Q: Which surface of Gar1, the H/ACA RNA-protein complex protein from a Candidatus Methanomethylophilaceae archaeon, does this antibody Fv cover? The sequences come first.
Target, Gar1: MDYLGEVETITHDGKIIVRAVTTPDVNNTVFDSLEHKIGTVKRVFGPVDSPYVTVLPTTKADLNGYLNKKTYFKGENRNGKDKGRRGRN
Starting design, HC then LC: VH: QVQLRESGPGLVKPSQTLSLTCTVSGDSVSNEDYGWNWIRQRPGRGLEWIGYIFYEGIIRYNPSLRSRIAISLETAKNQLSLRLSSVSAADTAIYYCARIGYDEPDSYYYELFDFWGQGTLVTVSS VL: DIQMTQSPSSLSASVGDRVTITCRASHNISNYLNWYQQKPGKAPKLLIYAASRLHSGVPSRFSGSGSRTDFTLTISSLQPEDFAAYYCQQSLGVPFTFGQGTRLEIK

Backbone model:
Amino acid sequence: MDYLGEVETITHDGKIIVRAVTTPDVNNTVFDSLEHKIGTVKRVFGPVDSPYVTVLPTTKADLNGYLNKKTYFKGENRNGKDKGRRGRN
Amino acid sequence: QVQLRESGPGLVKPSQTLSLTCTVSGDSVSNEDYGWNWIRQRPGRGLEWIGYIFYEGIIRYNPSLRSRIAISLETAKNQLSLRLSSVSAADTAIYYCARIGYDEPDSYYYELFDFWGQGTLVTVSS
Amino acid sequence: DIQMTQSPSSLSASVGDRVTITCRASHNISNYLNWYQQKPGKAPKLLIYAASRLHSGVPSRFSGSGSRTDFTLTISSLQPEDFAAYYCQQSLGVPFTFGQGTRLEIK
Repeated sequence: MDYLGEVETITHDGKIIVRAVTTPDVNNTVFDSLEHKIGTVKRVFGPVDSPYVTVLPTTKADLNGYLNKKTYFKGENRNGKDKGRRGRN
Repeated sequence: QVQLRESGPGLVKPSQTLSLTCTVSGDSVSNEDYGWNWIRQRPGRGLEWIGYIFYEGIIRYNPSLRSRIAISLETAKNQLSLRLSSVSAADTAIYYCARIGYDEPDSYYYELFDFWGQGTLVTVSS
Repeated sequence: DIQMTQSPSSLSASVGDRVTITCRASHNISNYLNWYQQKPGKAPKLLIYAASRLHSGVPSRFSGSGSRTDFTLTISSLQPEDFAAYYCQQSLGVPFTFGQGTRLEIK
């Protein structure tokens, strides 16, 4: 499990926005600190050094309970790569 | 084919608030694939990023202007707006709105300002 | 803030010339660099993003190269419509910043 970032806001249409420290892939699964699935990555946007991640939650209930919570994702370890995929060129 | 067009007063007196709108056609300001910038170009100077807004509610401002800026979306009119308070002659510029587009090769993403309005000149003068 | 410095500030060239414009970042920006063309009285137009990727509809005589802090825009055979100002822009972080511009003039 790799640290993604903290939940910054909940959108009016029920999506979770994470202020991330790294760039996940679209469709990666996102987890809370107890390894419970909270949703999947829909979009990555914003500055590359301070990205925002839109997470589609798995449940419709009590999304504001995620505010300021730490989030995690399973990194793609296929090539032994670590965090910081940005700037790979 | 997306098009952007800025509109505003053209002339603003010092200490007043400059208010601009950018009307978008051919796409929606609520389209989650994109973001929306304000950028200005002062006489004899290069381009200066003012700030951006995303439909998701994320807004970022240039720190040099942060205390004087407000950017908002008006989705019913398909517009974004800029308010810049307490203006001076130093705020005389051509103001552009521009779309933020994305390309995501190889698990990386890139921001590009791919469509710009034609610009509107705002002069601050007494 | 990441400062972007372009060189030269202006240059004169003839149709058919090969032209090179450089851009230097104060910080390592990897390949997060865009190039824009601006003709007099017009808005900037995106040419290149990710240092070397041509935006849709941009002629292949334009190319970009470089990484980290040093970047180059090249026009391989200058055409009459290429006389304009050119700006680099870092896309790594806010505030997004632009080079001061390079004015390319007809000789």

A: It covers a greasy patch built from the target's Ile17, Phe45 and Tyr52, together with the neighbouring loop from Gly46 to Asp49. Positive charge surrounds this patch: Lys15, Arg19 and Arg43 on one side, Arg85, Arg86 and Arg88 in a flexible-looking tail. The heavy chain does most of the work through CDR-H2 and CDR-H3, while the light chain touches the loop. Residues are numbered straight along each chain. Every structure and every outcome discussed here is a model's prediction, not a laboratory result, so whether any of these designs really binds is unknown.

Q: The first mutant carries two swaps, HC Y52S in CDR-H2 and HC Y109D in CDR-H3. Does the pair sacrifice binding strength?

A: Yes, predicted strength is sacrificed, and by a large margin, so the starting design stays the best. HC Tyr52 rests against the target's Pro47. HC Tyr109 sits deeper, against Thr23, Val44, Phe45 and Val48, and its side chain hydrogen-bonds to the backbone of Gly46 and Pro47. The model can't place the mutant reliably, so there are no new contacts to read. Both swaps remove a large aromatic ring, which probably hurts, but their effects can't be separated.

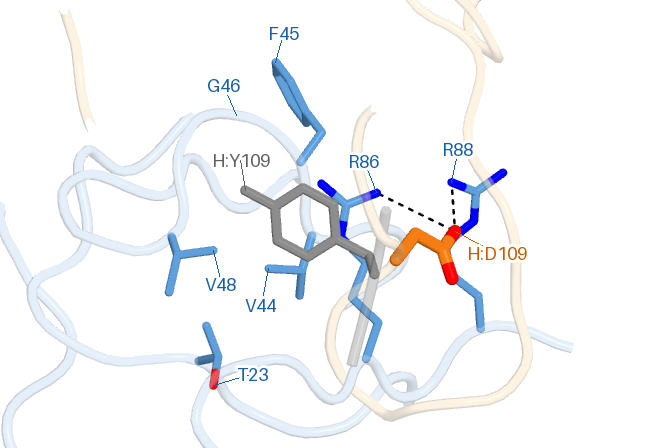
HC Y109D up close, with the old side chain gray, the new one orange, and target residues including Val44, Phe45 and Val48 blue. Each close-up shows one of several predicted models, with close polar atoms joined by dashes; a bond that most other predictions lack is treated as absent in the text.

Q: Next come HC E56D in CDR-H2 and HC S107Y in CDR-H3. Does this mutant bind the target more tightly than the best design so far?

A: No, it is predicted to bind far less tightly, and the best design is unchanged. HC Glu56 lies along Thr11, Ile17 and Phe45 and forms a salt bridge with the target's Arg43. HC Ser107 only grazes Arg85. Again the mutant has no reliable predicted pose. Asp keeps the negative charge but is shorter than Glu, and Tyr is much bulkier than Ser; either change could be the problem.

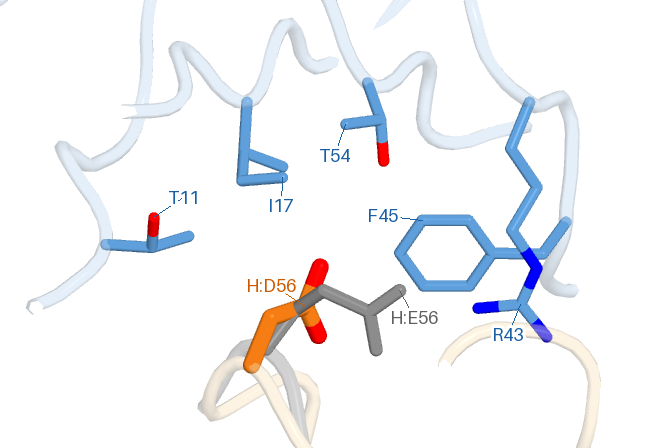
HC E56D laid onto the earlier design's pose, near target residues Thr11, Ile17, Arg43 and Phe45.

Q: The next mutant has one swap, HC E104Y in CDR-H3. Does it bring about stronger binding than that of the best design so far?

A: Yes, stronger binding is predicted, and HC Tyr104 is carried forward. The original Glu104 makes only slight contact with the target's Val44. The new Tyr's side chain hydrogen-bonds to the backbone of Val44. A larger side chain that is polar at its tip probably uses this spot better.

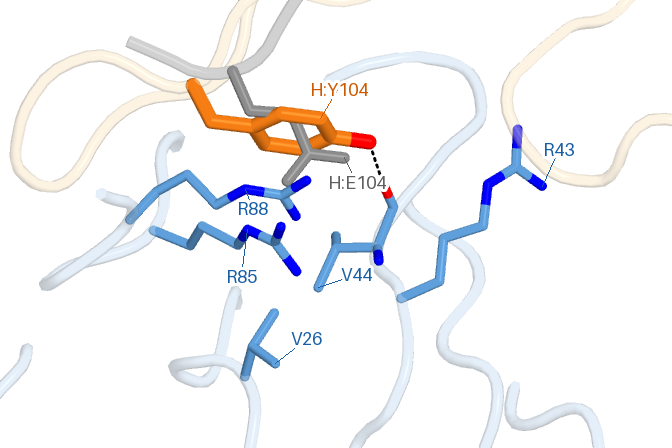
HC E104Y beside target residues Arg43, Val44, Arg85 and Arg88.

Q: Now HC D106E and HC Y109L, both in CDR-H3. If these were the only differences from the best design so far, would binding remain the same?

A: No, it would be expected to decrease, so neither swap is kept. HC Asp106 shares a backbone-to-backbone hydrogen bond with the target's Gly87; Glu106 merely brushes Arg85. At position 109, Leu still covers Thr23, Val44, Phe45 and Val48, but the side-chain hydrogen bonds to the backbone of Gly46 and Pro47 are gone. Leu is greasy enough for the patch yet cannot hydrogen-bond through its side chain, which may explain part of the loss.

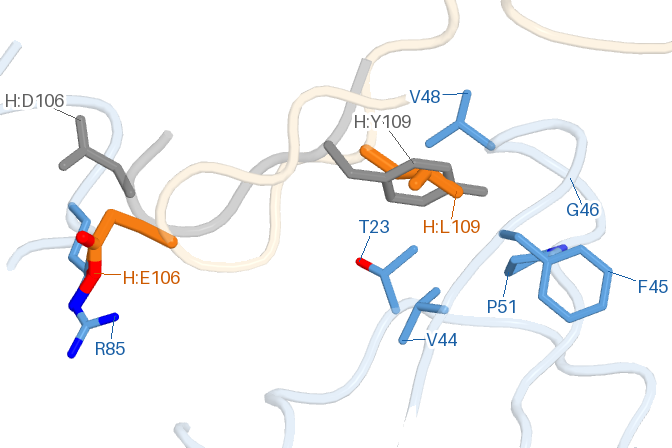
HC Y109L and HC D106E, with target residues including Val44, Phe45, Gly46 and Arg85.

Q: What about HC Y34D in CDR-H1 with HC S107A in CDR-H3? Does this pair sacrifice binding strength?

A: No, predicted strength is roughly preserved, and the best design so far stays in place. HC Tyr34 only skims the target's Arg43, and Asp34 has no lasting contact. HC Ser107 lies loosely near Gly84, Arg85 and Arg86, while Ala107 only grazes Thr23. HC Ile58 also loses its contact with Phe45. Neither swapped side chain was doing much at the interface, which fits the small effect.

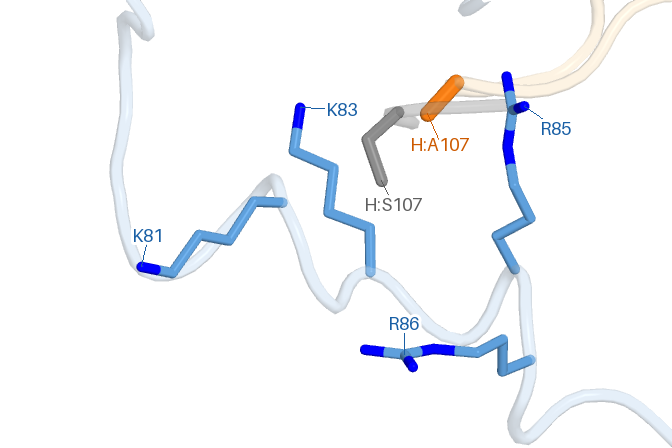
HC S107A near target residues Lys81, Lys83, Arg85 and Arg86.

Q: The next mutant joins HC I58L in CDR-H2 to LC L92K in CDR-L3. Does it bind the target more tightly than the best design so far?

A: Yes, more tightly by prediction, and both swaps are carried forward. HC Ile58 touches the target's Phe45 and Tyr52; Leu58 touches those plus Glu8 and Ile17. LC Lys92 keeps the backbone-to-backbone hydrogen bonds with Val48 and Asp49 but gives up Leu's side-chain contact there. HC Tyr52 now meets the target's own Tyr52, while HC Glu56 loses its salt bridge with Arg43. Leu's wider cover of the greasy patch may help, though the pair arrived together and neither can claim the gain.

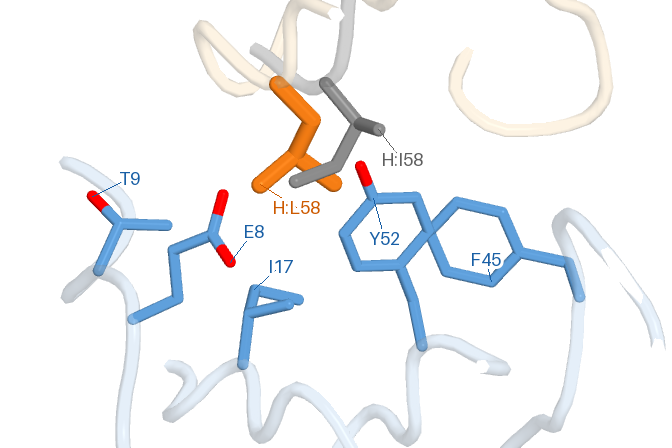
HC I58L against target residues Glu8, Ile17, Phe45 and Tyr52.

Q: Now a single swap, HC Y102L in CDR-H3. Does it bring about stronger binding than that of the best design so far?

A: No, binding is predicted to weaken, so Tyr102 stays. That Tyr lies against the target's Phe45 and Gly46, and its side chain hydrogen-bonds to Gly46's backbone. Leu102 keeps only the Phe45 contact. HC Glu111 takes up a hydrogen bond to Gly46's backbone, but HC Tyr52 loses the target's Tyr52 and HC Tyr104 loses its hydrogen bond to Arg43. Leu's lack of a polar group is a likely part of the cost.

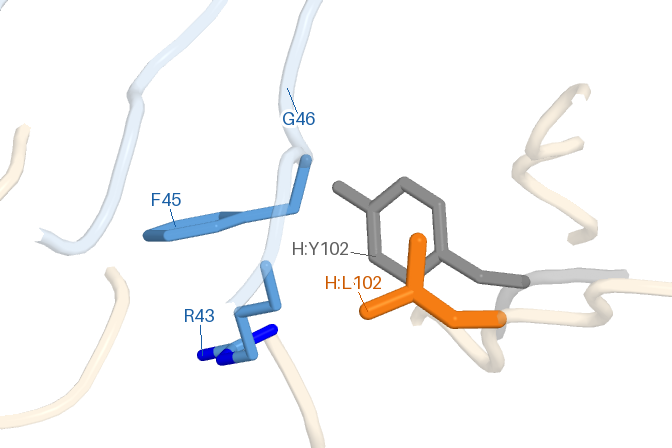
HC Y102L beside target residues Arg43, Phe45 and Gly46.

Q: Next, HC Y52R and HC Y55D, both in CDR-H2. If these were the only differences from the best design so far, would binding remain the same?

A: No, it would be expected to decrease greatly, and neither swap is kept. HC Tyr52 lies against the target's Pro47 and Tyr52, with a hydrogen bond to that Tyr, and HC Tyr55 rests on His12. The mutant's pose is too uncertain to show what replaces these contacts. Trading two aromatic rings for charged side chains probably suits this patch badly, but the blame can't be divided.

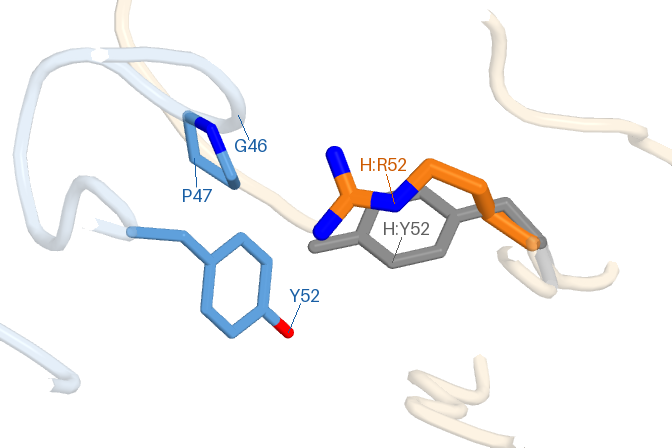
HC Y52R laid onto the earlier design's pose, near target residues Gly46, Pro47 and Tyr52.

Q: What of HC Y104R with HC D106G in CDR-H3? Does the pair sacrifice binding strength?

A: No, predicted strength is about the same, so the best design so far is unchanged. HC Tyr104 hydrogen-bonds to the target's Arg43 and to the backbone of Val44, and touches Gly87 and Arg88. Arg104 keeps the Val44 bond but places its positive charge close to Arg43's. HC Asp106 was only grazing Arg85 and Arg86, and Gly106 touches nothing. Contacts shift elsewhere in both directions: HC Glu111 gains Gly46, while HC Asp33 loses its backbone hydrogen bond to Arg43. The contacts don't settle why these changes balance.

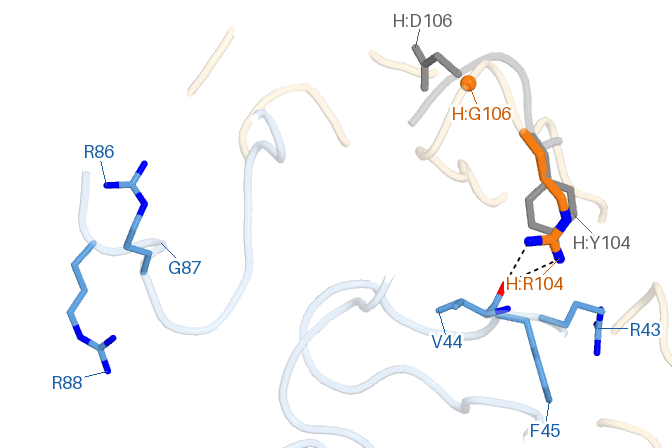
HC Y104R and HC D106G, with target residues including Arg43, Val44, Gly87 and Arg88.

Q: The next mutant has HC D33N in CDR-H1 and HC P105S in CDR-H3. Does it bind the target more tightly than the best design so far?

A: No, just about as tightly by prediction, and neither swap is carried forward. HC Asp33 has a backbone hydrogen bond to the target's Arg43 and a salt bridge with Arg88. Asn33 keeps the first and, being uncharged, loses the second. Position 105 touches nothing before or after. HC Tyr108 and LC Ser30 pick up Arg88 as HC Tyr104 lets it go, which may offset the lost salt bridge.

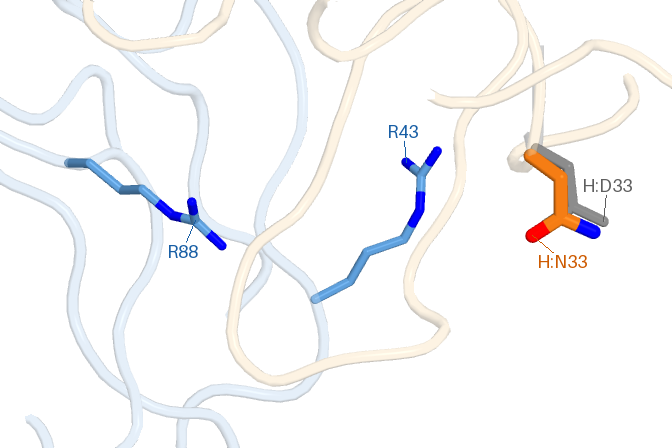
HC D33N beside target residues Arg43 and Arg88.

Q: Now HC Y104V and HC Y109P, both in CDR-H3. Does this pair bring about stronger binding than that of the best design so far?

A: No, binding is predicted to weaken greatly, so both Tyr residues stay. Val104 loses every contact that Tyr104 made, including those with Arg43 and the Val44 backbone. Pro109 only brushes Val44, giving up Phe45, Val48 and the hydrogen bonds to the Gly46 and Pro47 backbone. HC Tyr108 moves in toward Thr23, Val44 and Gly46, evidently without making up the difference. Both replacements are smaller and lack a polar side-chain group, a plausible shared cause.

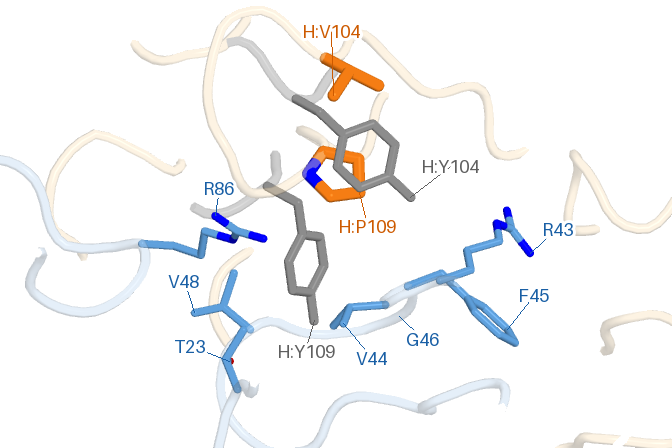
HC Y109P and HC Y104V, with target residues including Arg43, Val44, Phe45 and Gly46.

Q: Next, HC Y55F and HC L58I in CDR-H2. If these were the only differences from the best design so far, would binding remain the same?

A: Yes, it would be expected to remain about the same, and the best design stands. HC Phe55 turns from the target's His12 to Thr11, Ile17 and Phe45. HC Ile58 keeps Ile17 and Tyr52 but drops Glu8 and Phe45. HC Tyr52 also loses the target's Tyr52. Phe55's new greasy contacts may compensate for what is lost.

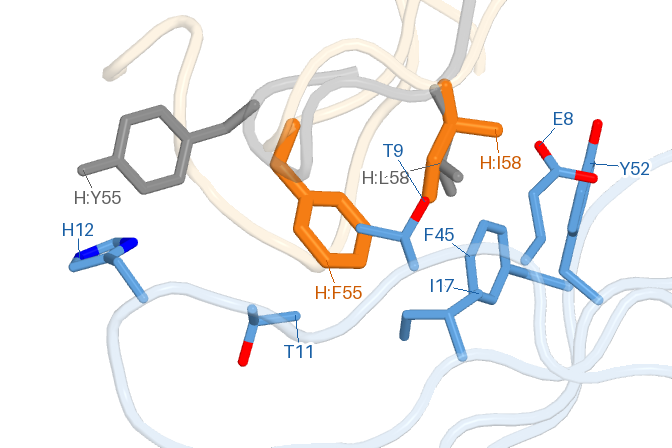
HC L58I and HC Y55F, with target residues including Thr11, His12, Ile17 and Phe45.

Q: What about HC R60D in CDR-H2 with HC Y108F in CDR-H3? Does the pair sacrifice binding strength?

A: No, predicted strength improves, and both swaps are carried forward. HC Arg60 touches the target's Arg19, Pro47 and Tyr52 and hydrogen-bonds to Ser50 and Tyr52, but its charge matches that of nearby Arg19. Asp60 gives up most of that and forms a salt bridge with Arg19. HC Tyr108 touches nothing, and Phe108 only grazes Gly84, Arg85 and Arg86. Replacing repulsion with attraction at Arg19 is the likelier reason, though the swaps weren't tried apart.

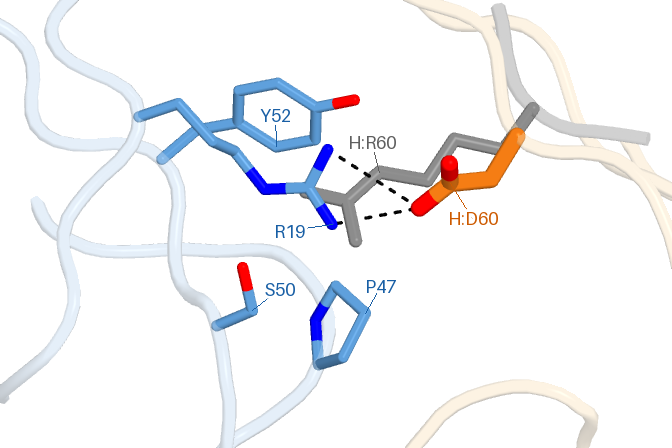
HC R60D near target residues Arg19, Pro47, Ser50 and Tyr52.

Q: Now HC Y104Q and HC E111F in CDR-H3. Does this mutant bind the target more tightly than the best design so far?

A: No, less tightly by prediction, so neither swap is kept. HC Tyr104 holds Arg43, the Val44 backbone, Gly87 and Arg88; Gln104 has just a hydrogen bond to Arg85. HC Phe111 gains firmer contact with Gly46, but HC Tyr102 loses both Phe45 and Gly46. Gln is polar but lacks Tyr's ring, which may matter here, and the bulky Phe111 may also contribute.

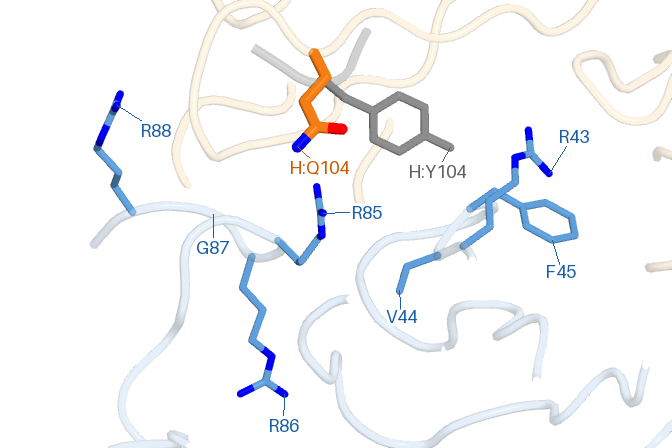
HC Y104Q, with target residues including Arg43, Val44, Arg85 and Arg88.

Q: The next mutant pairs HC Y55G in CDR-H2 with HC Y102L in CDR-H3. Does it bring about stronger binding than that of the best design so far?

A: No, binding is predicted to weaken greatly, and the best design is unchanged. HC Tyr55 touches the target's Thr11, and Gly55 touches nothing. Leu102 keeps Phe45 but loses Gly46, as before. The whole binder also shifts on the target, and HC Glu56 loses Thr11 and the backbone of His12. Losing two aromatic side chains at once probably loosens the fit, but the shift makes the shares hard to assign.

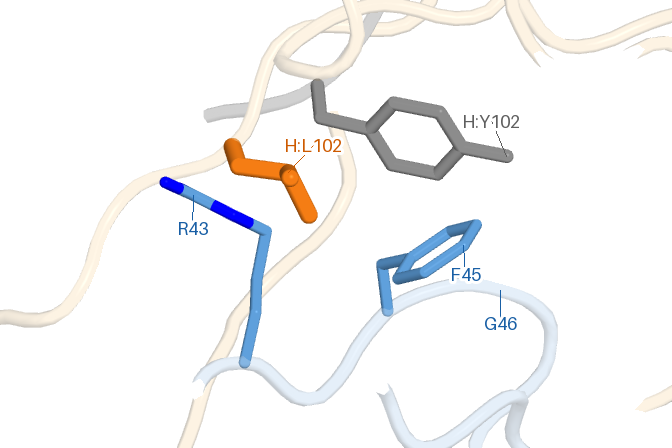
HC Y102L, paired here with HC Y55G, beside target residues Arg43, Phe45 and Gly46.

Q: So which design comes out on top, and how does it differ from the start?

A: It is the one carrying HC E104Y, HC I58L, LC L92K, HC R60D and HC Y108F, predicted to bind far better than the starting design. In its modelled pose, LC Lys92 also forms a salt bridge with the target's Asp49.
Final design, HC then LC: VH: QVQLRESGPGLVKPSQTLSLTCTVSGDSVSNEDYGWNWIRQRPGRGLEWIGYIFYEGLIDYNPSLRSRIAISLETAKNQLSLRLSSVSAADTAIYYCARIGYDYPDSFYYELFDFWGQGTLVTVSS VL: DIQMTQSPSSLSASVGDRVTITCRASHNISNYLNWYQQKPGKAPKLLIYAASRLHSGVPSRFSGSGSRTDFTLTISSLQPEDFAAYYCQQSKGVPFTFGQGTRLEIK

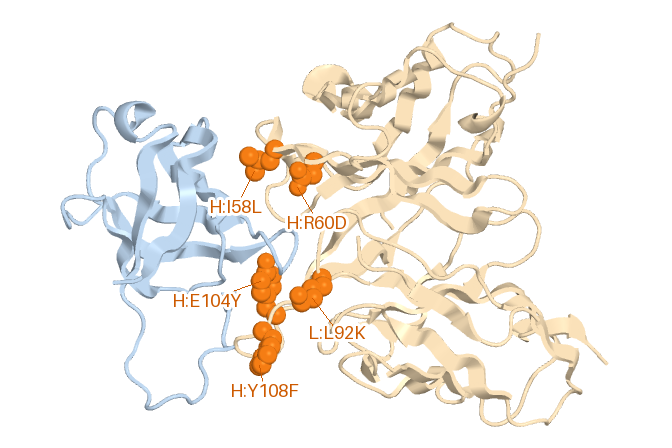
The whole final complex, with the target pale blue, the binder pale orange, and side chains that differ from the start as orange spheres.

Q: What does this target want from a binder?

A: The predictions favor aromatic side chains that can also hydrogen-bond around Phe45 and Gly46. HC Tyr102 has the clearest case, since Leu weakens predicted binding on its own. HC Tyr109 looks just as important: Asp, Leu and Pro all appear in weaker mutants, though always with a partner swap. At HC 104, Tyr beats Glu on its own; Arg is tolerated in a pair, while Val and Gln sit in weaker pairs.

In CDR-H2, they favor keeping Tyr at HC 52 and an aromatic at 55, where Phe is tolerated, and a greasy Leu or Ile at 58. Glu is the safer choice at 56. Charge should match the surroundings: Asp at HC 60 faces Arg19, and Lys at LC 92 faces Asp49, though both arrived in pairs. HC 33, 34 and 105 look more forgiving in the swaps tried. What to avoid is charge or a tiny side chain in place of the central aromatics, and positive charge beside Arg19.